# Designing a nanobody against an Enterococcus PRD domain-containing protein

The target is a PRD domain-containing protein from Enterococcus.

Target sequence: MIEKKLDILKESNVITEETKQFVLSVSKYLMEKQVIDSEEHLDMFLTHLAMADARQKKNEPVAGMDEMILSQIQNDEKLDQSKELWKELSQYSSTEFSADERWFVYMHIINILNKEN

Starting nanobody, numbered sequentially along the chain: QLQLVESGGGLVQPGGSLRLSCEASGFDFDYSWDYWYRQAPGKQRELVAFIYIFGGTKYADSVKGRFTISRDNAKNTVYLQMNSLRPEDTAIYYCAKLVDNYASIRAYWGKGTPVTVSS

Predicted structure:
């Protein structure tokens, strides 16, 4: 599943083996904590992380988030929890994510934490 | 090219209802956060409601219990059902879509549809 997708990305030189291992470690952590309730949510988040980590390694900046949408995220009740989760997950990466990348990560984590019908 | 088109706005009496639609075209993504914002004359654009990428909804306090956001992915359309409308709901309503294509997360904005609540 995710490992097969990561292998394809690695064979295509989109990500490194180091990035693959980072993402697999994040996957294991999230499953052990039972944070994610669907494989689709997990796959999307992990794919985003792989691409983001690759951008850090290639020194490729990402455009910042839309300012109005960023303002909404800054007021989300799950923001603090998402930052704490990222603190744990980022330990598996050898790179430091830029501020712009971190806001997109927080948005993904907030989405996962706000699973309400 | 990606476009969002709002419809369903108009003039309505206080206490009335309107249903806004936001039809997206020119993209093949299944993943988005979808938003309704509004801007009253002379004021800043403000969040009304949004729906997270895999469900879950949030509303501004001023519209809770009166407005409902929903999404029909088969029709590429996001709705805002507005009930019990008040004069202070008068604004231009904009839909926005945030799309993650893994290379970037980009926001797309509609042109807006006017809503006037007046007797």

All structures and effects on binding described here come from computational prediction, not from measurement.

## 1. What does Gly56→His do in the binder's CDR2?

Result: Predicted binding is about the same, so the starting design remains the baseline. Glycine only grazes target Glu116, whereas histidine rests against target Asn114, Glu116 and Asn117 and hydrogen-bonds to the Asn117 backbone. Losses elsewhere may offset this: binder Tyr37 gives up its hydrogen bond to the backbone of target Met68, and binder Tyr102 leaves target Met44.

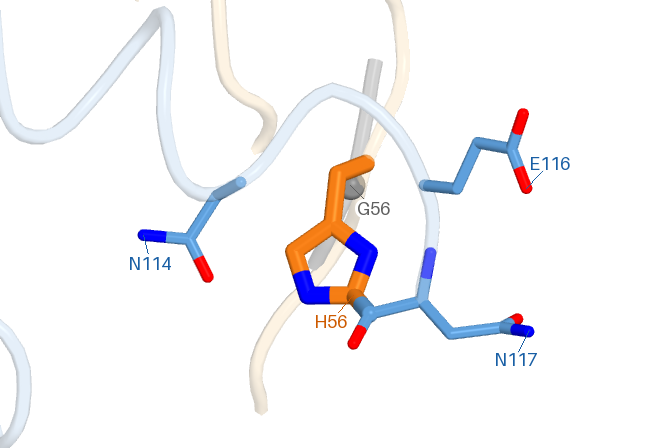
Gly56→His, with the old residue in gray, the new one in orange, and target Asn114, Glu116 and Asn117 in blue. In every panel, a dashed line is a polar contact in that particular model; the description keeps to bonds found in a majority of the models.

## 2. How does Tyr52→Thr in CDR2 fare?

Result: The mutant is level with the baseline in predicted binding and is not kept. Tyrosine hydrogen-bonds to target Asp76 and Asn114 and lies against Ile110, Asn111 and Asn114. The shorter threonine reaches only Asn111. Binder Ile53 also loses its contacts with target Asn111, and binder Tyr102 with target Met44. The contacts do not explain why these losses cost so little.

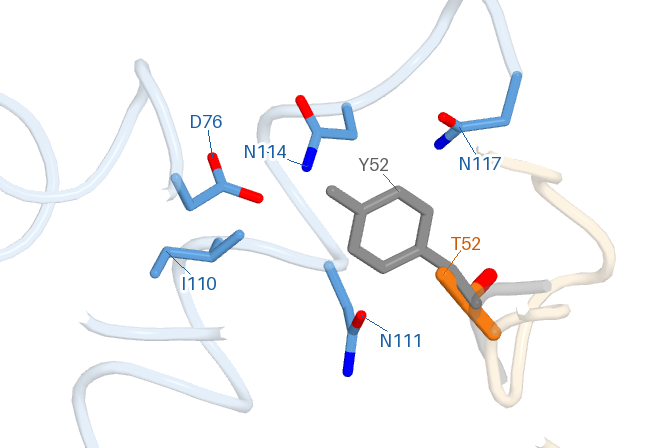
Tyr52→Thr beside target Asp76, Ile110, Asn111, Asn114 and Asn117.

## 3. What happens with Tyr31→Ala in CDR1?

Result: Predicted binding hardly moves, and the baseline stands. The tyrosine ring leans on target Met44, while alanine, with only a methyl group, makes no lasting contact. The ring therefore seems to contribute little.

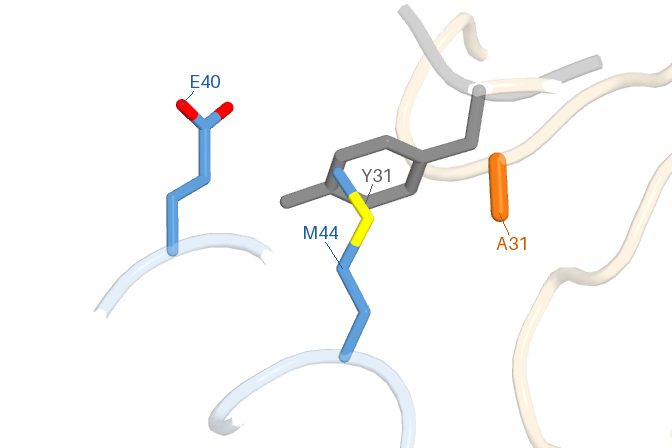
Tyr31→Ala near target Glu40 and Met44.

## 4. What about Tyr31→Asp?

Result: There is no real change in predicted binding, so tyrosine stays. Aspartate keeps the contact with target Met44 despite its negative charge. Binder Phe54 trades target Glu40 for Asn111, and binder Trp109 no longer rests against target Asp66. Position 31 appears to accept quite different chemistries.

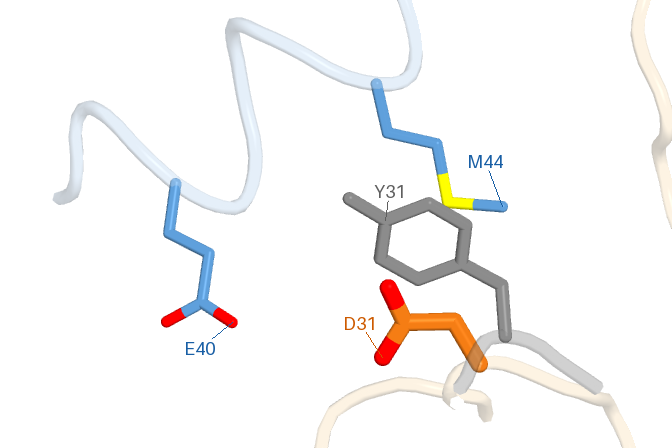
Tyr31→Asp with target Glu40 and Met44.

## 5. How does Ile105→Lys in CDR3 affect the design?

Result: Predicted binding is weaker, and the swap is dropped. Isoleucine sits against target His48 and Phe104, but lysine finds no stable partner on the target. A branched hydrocarbon probably suits these rings better than a flexible chain whose charged tip favors water.

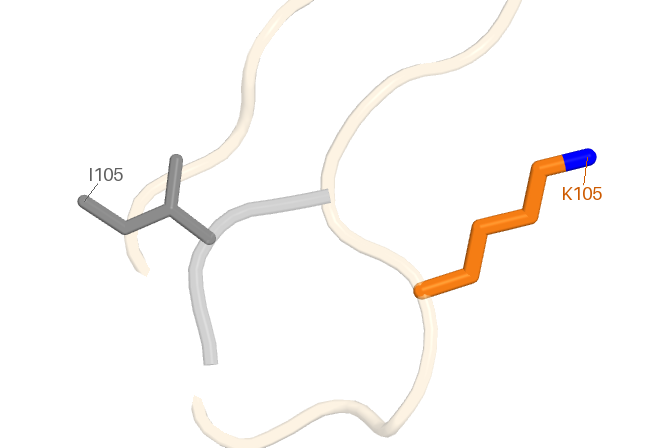
Ile105→Lys, with the old binder overlaid on the new pose and no target residue near enough to draw.

## 6. What does Trp33→Tyr do in CDR1?

Result: This mutant has weaker predicted binding, so the baseline is unchanged. Tryptophan touches target Met107 and His108, while the smaller tyrosine touches Met107 and Asn111. The ring changes partners along the target helix, though that alone does not establish why the prediction falls.

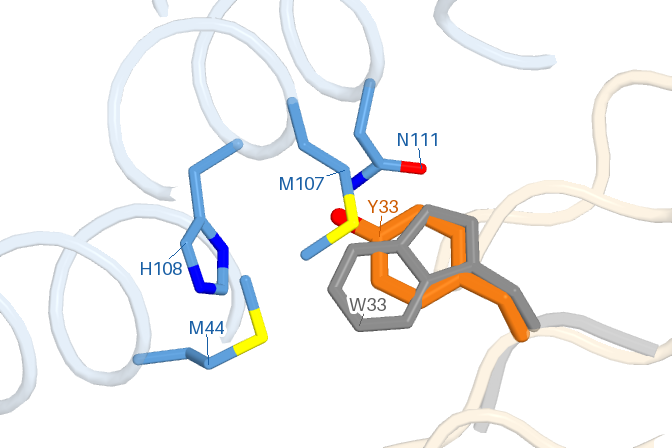
Trp33→Tyr among target Met44, Met107, His108 and Asn111.

## 7. What follows from Tyr52→Asn?

Result: Predicted binding stays much the same, and the swap is not adopted. Like threonine, asparagine touches only target Asn111, giving up the hydrogen bonds to Asp76 and Asn114. Binder Ile53 loses its hold on target Asn111, while binder Phe54 leaves target Glu40 and gains Asn111 and Ile112, which may partly compensate.

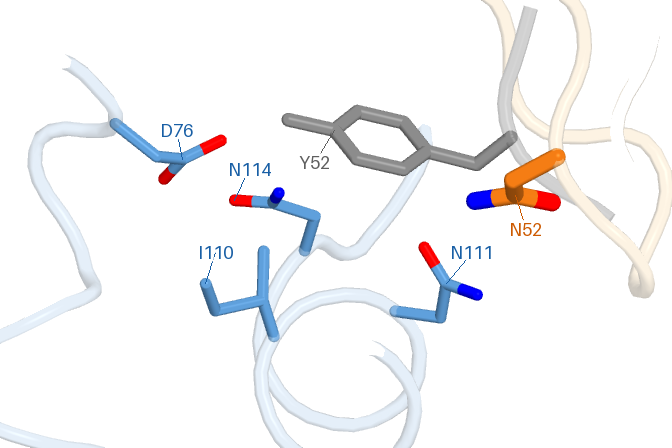
Tyr52→Asn beside target Asp76, Ile110, Asn111 and Asn114.

## 8. How does Thr57→Val in CDR2 compare?

Result: The baseline stays, as predicted binding is essentially unchanged. Threonine has no consistent contact with the target, and valine, which has a methyl in place of the hydroxyl, only brushes target Asn117. Binder Leu98 loses contact with target Ile69, at no evident cost.

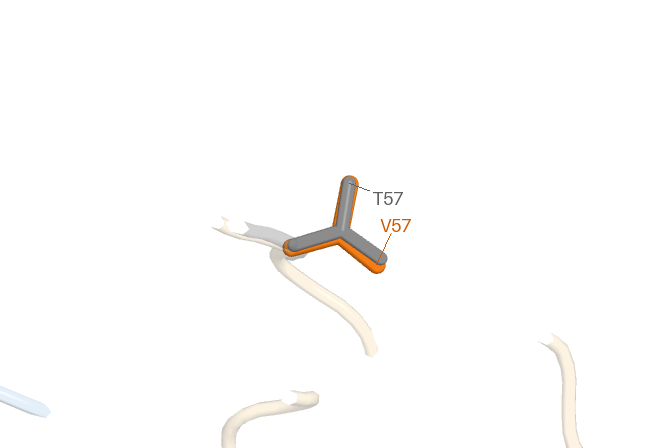
Thr57→Val, with no target residue close enough to show.

## 9. What is the effect of Ile53→Thr in CDR2?

Result: Predicted binding is comparable, and isoleucine is retained. Threonine, also branched, still touches target Met44 and keeps the backbone hydrogen bond to target Asn111, although it no longer nestles against that residue. Binder Tyr102 loses target Met44. A bond made by the main chain need not depend on the side chain, which may explain the tolerance.

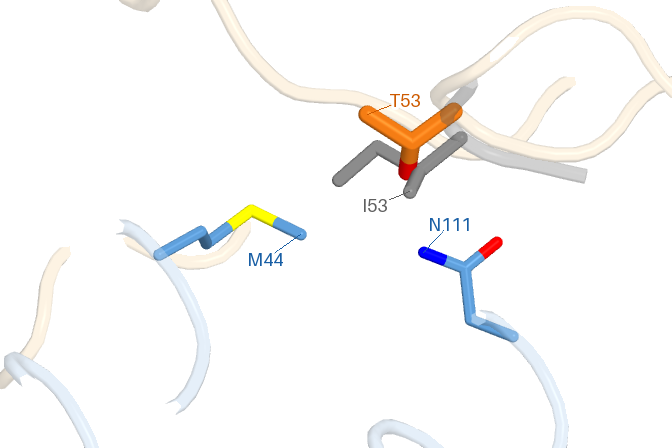
Ile53→Thr with target Met44 and Asn111.

## 10. What happens with Leu98→His in CDR3?

Result: The swap weakens predicted binding and is set aside. Leucine contacts target Ile69 and Met107, both hydrophobic. Histidine keeps Ile69 but exchanges Met107 for Asp66, and its polar ring is plausibly a poorer match for this greasy patch.

Other changes may contribute. Binder Trp33 leaves target His108, and binder Tyr37 and Tyr52 lose their hydrogen bonds to the target's Met68 backbone and Asn114, respectively, although binder Phe54 gains target Asn111.

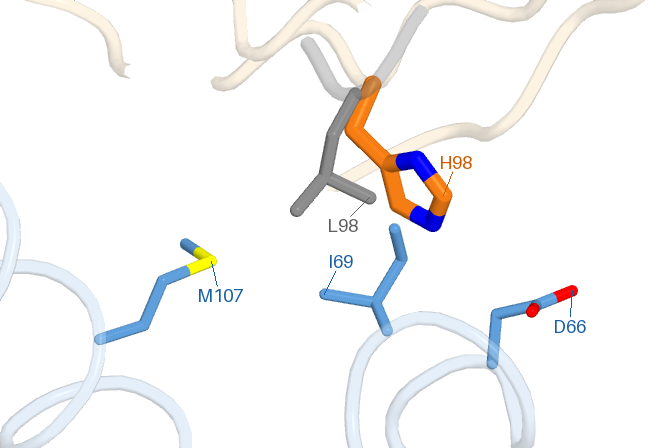
Leu98→His among target Asp66, Ile69 and Met107.

## 11. What does Phe50→Thr do in CDR2?

Result: Predicted binding is neither clearly stronger nor weaker, so phenylalanine stays. Its ring lies against target Gln72, whereas threonine hydrogen-bonds to that residue. Binder Tyr35 and Tyr37 also engage Gln72. In what may be an even trade, Tyr37 loses its bond to the backbone of target Met68, and binder Tyr52 loses its bonds to target Asp76 and Asn114.

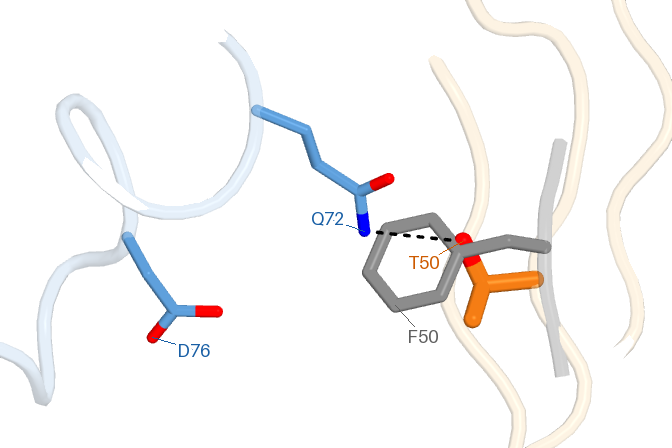
Phe50→Thr near target Gln72 and Asp76.

## 12. How does Tyr35→Phe in CDR1 fare?

Result: Little changes in predicted binding, and the swap is not carried forward. Without its hydroxyl, the ring still meets target Ile69 and adds Gln72, while binder Tyr37 loses its hydrogen bond to the backbone of target Met68. The hydroxyl at position 35 appears dispensable.

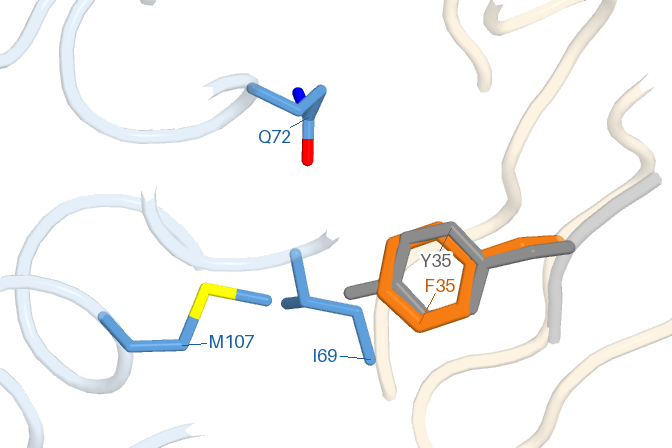
Tyr35→Phe with target Ile69, Gln72 and Met107.

## 13. What about Thr57→Ile?

Result: The mutant roughly matches the baseline in predicted binding and is not kept. Neither side chain settles against the target, and binder Phe54 loses contact with target Glu40. As with valine, the extra hydrophobic surface seems to have little within reach.

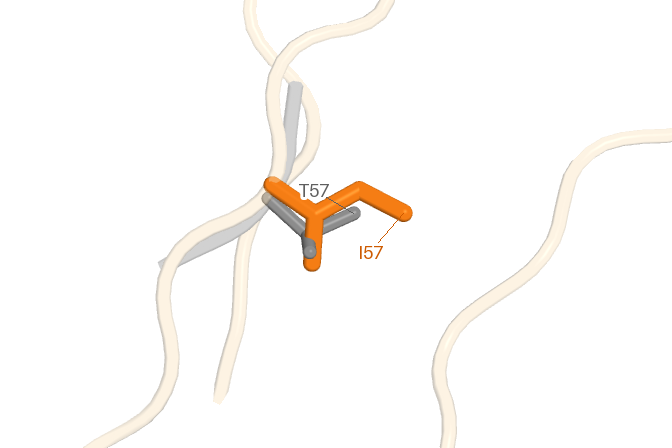
Thr57→Ile, with no target residue within drawing distance.

## 14. What is the effect of Tyr35→Leu?

Result: Predicted binding is stronger, and this mutant becomes the baseline. Leucine touches target Ile69 just as tyrosine does, so the differences lie around it. Binder Arg45 gains a salt bridge with target Asp66, binder Leu47 moves from target Gln72 to Met68, and binder Tyr52 picks up target Ile73. Hydrogen bonds from binder Tyr37 to the target's Met68 backbone and from Tyr52 to target Asn114 disappear.

Since phenylalanine makes no difference here, removing the hydroxyl is unlikely to be enough. A smaller, nonaromatic side chain may let its neighbors settle more favorably onto the target.

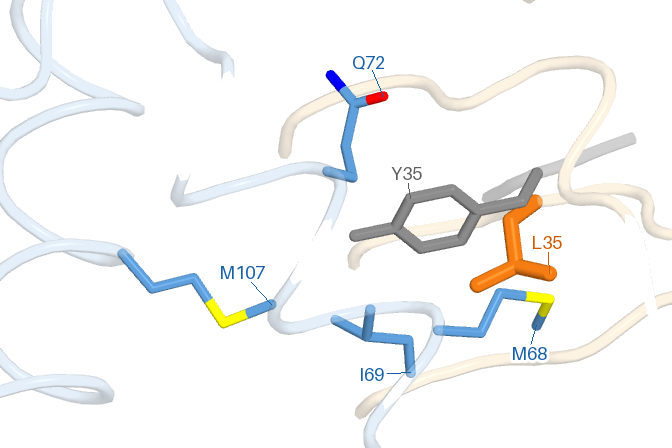
Tyr35→Leu among target Met68, Ile69, Gln72 and Met107.

## 15. How does Trp33→Glu affect the design?

Result: Predicted binding is far weaker, and the Leu35 baseline stands. In that baseline, tryptophan spans target Met107, His108 and Asn111 and hydrogen-bonds to Asn111. Glutamate keeps only the Asn111 interactions. The recently gained contacts of binder Arg45, Leu47 and Tyr52 with target Asp66, Met68 and Ile73 also vanish. Replacing a broad ring with a charge beside Met107 probably unsettles the wider interface.

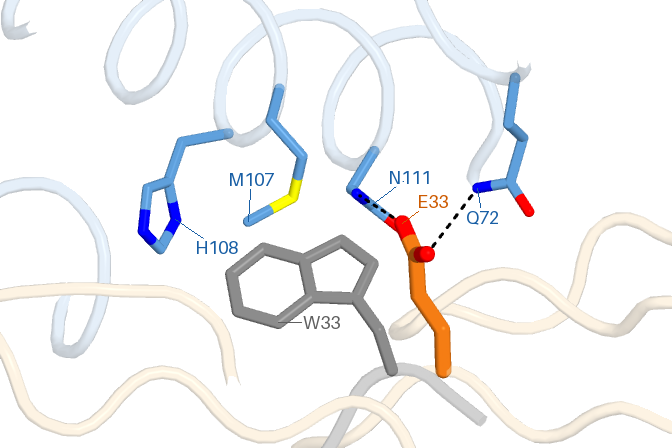
Trp33→Glu with target Gln72, Met107, His108 and Asn111.

## 16. What follows from Ile53→Gln?

Result: With predicted binding about level, the baseline is retained. Glutamine keeps isoleucine's interactions with target Asn111 and adds a side-chain hydrogen bond to it, and the backbone of binder Phe54 bonds to it too. Contact with target Met44 is lost, so the polar gains may simply balance a hydrophobic loss.

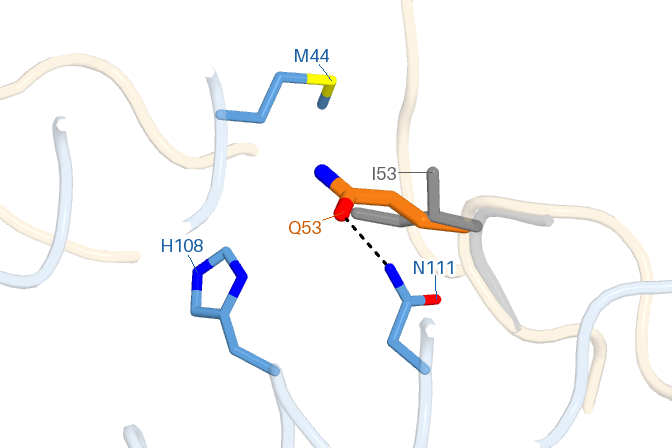
Ile53→Gln near target Met44, His108 and Asn111.

## 17. What does Tyr31→Arg do?

Result: No clear shift in predicted binding appears, and tyrosine stays. In the current baseline it touches target Glu40 and Met44 and hydrogen-bonds to Glu40. Arginine touches both and forms a salt bridge with Glu40, while binder Lys58 leaves target Gln72. With alanine and aspartate also making no difference earlier, neither size nor charge seems to matter much here.

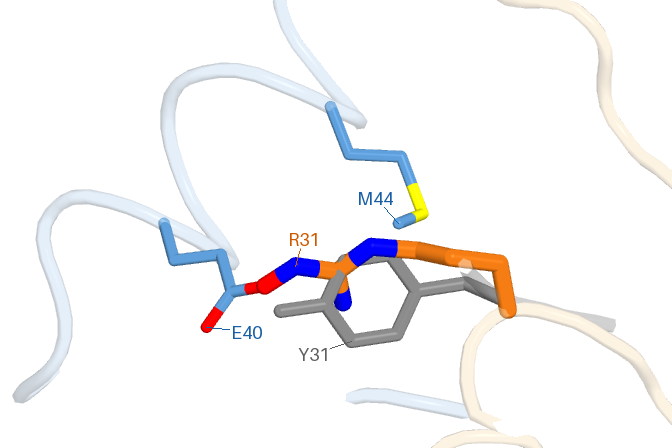
Tyr31→Arg beside target Glu40 and Met44.

## 18. How does Trp33→Tyr compare with the current baseline?

Result: The mutant shows stronger predicted binding and becomes the baseline, carrying Trp33→Tyr/Tyr35→Leu. Tyrosine rests against target Met107 and Asn111, giving up tryptophan's contact with His108 and its hydrogen bond to Asn111.

Elsewhere, the backbone of binder Phe54 bonds to target Asn111, binder Tyr102 reaches target Asp43, and binder Asp100 touches target Met44 while losing its bond to target His48. Binder Ile53 and Lys58 stop leaning on target Asn111 and Gln72, respectively.

The same swap weakens predicted binding in mutant 6, where Tyr33 has the same target partners. The only sequence difference is leucine at position 35, so the effect depends on that neighbor, perhaps because the two smaller side chains together let the loops seat differently.

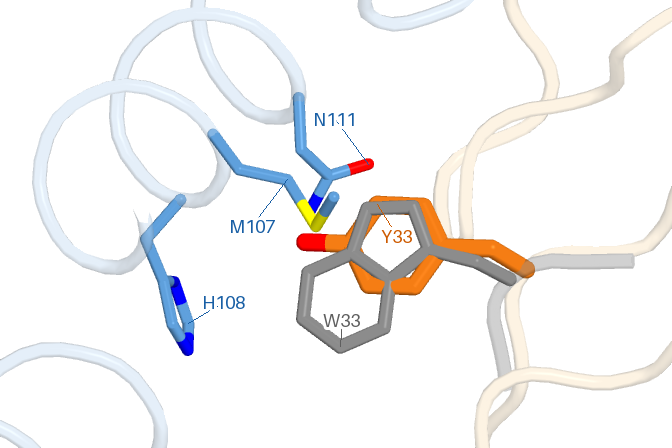
Trp33→Tyr with target Met107, His108 and Asn111.

## 19. What happens with Tyr52→Phe?

Result: Predicted binding holds about steady, and the swap is not kept. Removing the hydroxyl removes the hydrogen bond to target Asp76. The ring stays against target Ile110 and Asn111 and exchanges Ile73 for Asn114, while binder Leu47 regains target Gln72. As threonine and asparagine also suggest, the Asp76 bond seems unnecessary.

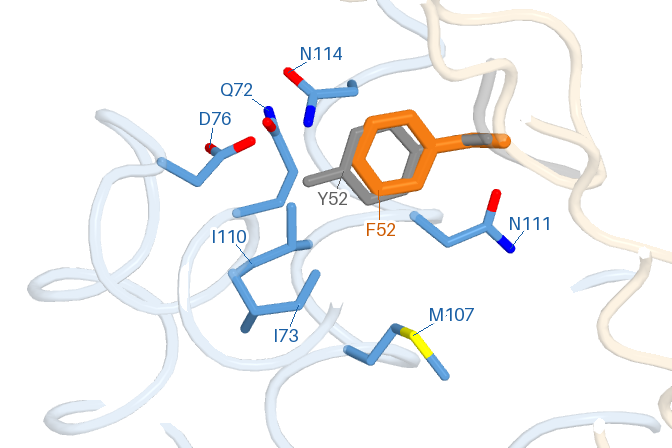
Tyr52→Phe among target Gln72, Ile73, Asp76, Met107, Ile110, Asn111 and Asn114.

## Which design is best overall?

The best design is Trp33→Tyr/Tyr35→Leu, from mutant 18. Its predicted binding is far stronger than that of the starting nanobody, and its interface is modelled with confidence.

Final sequence: QLQLVESGGGLVQPGGSLRLSCEASGFDFDYSYDLWYRQAPGKQRELVAFIYIFGGTKYADSVKGRFTISRDNAKNTVYLQMNSLRPEDTAIYYCAKLVDNYASIRAYWGKGTPVTVSS

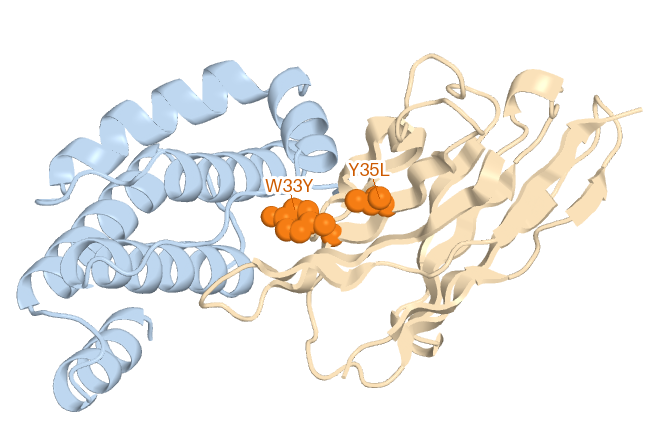
The whole final complex, with the target in pale blue, the binder in pale orange, and the swapped side chains Tyr33 and Leu35 as orange spheres.

## What does this target want from a binder?

The predictions favor uncharged, largely hydrophobic side chains against target Ile69, Phe104 and Met107. On the binder, that means leucine at 35 against Ile69, leucine at 98 against Ile69 and Met107, and isoleucine at 105 against Phe104. Binder position 33 does best with an aromatic ring against target Met107, chosen together with position 35: tryptophan is preferred alongside Tyr35, and tyrosine alongside Leu35.

Around this core, binder Arg45 pairs with target Asp66, and binder Tyr37, Leu47 and Trp109 gather around target Met68. Binder Phe54, Asp100 and Tyr102 meet target Met44 and nearby residues. These positions are never swapped, so their preferences remain untested.

Binder positions 31, 50, 52, 53, 56 and 57 tolerate every swap tried, and extra hydrogen bonds or a salt bridge there bring no clear gain in predicted binding. The predictions argue against putting charged or strongly polar side chains in the core: lysine at 105, histidine at 98 and, above all, glutamate at 33.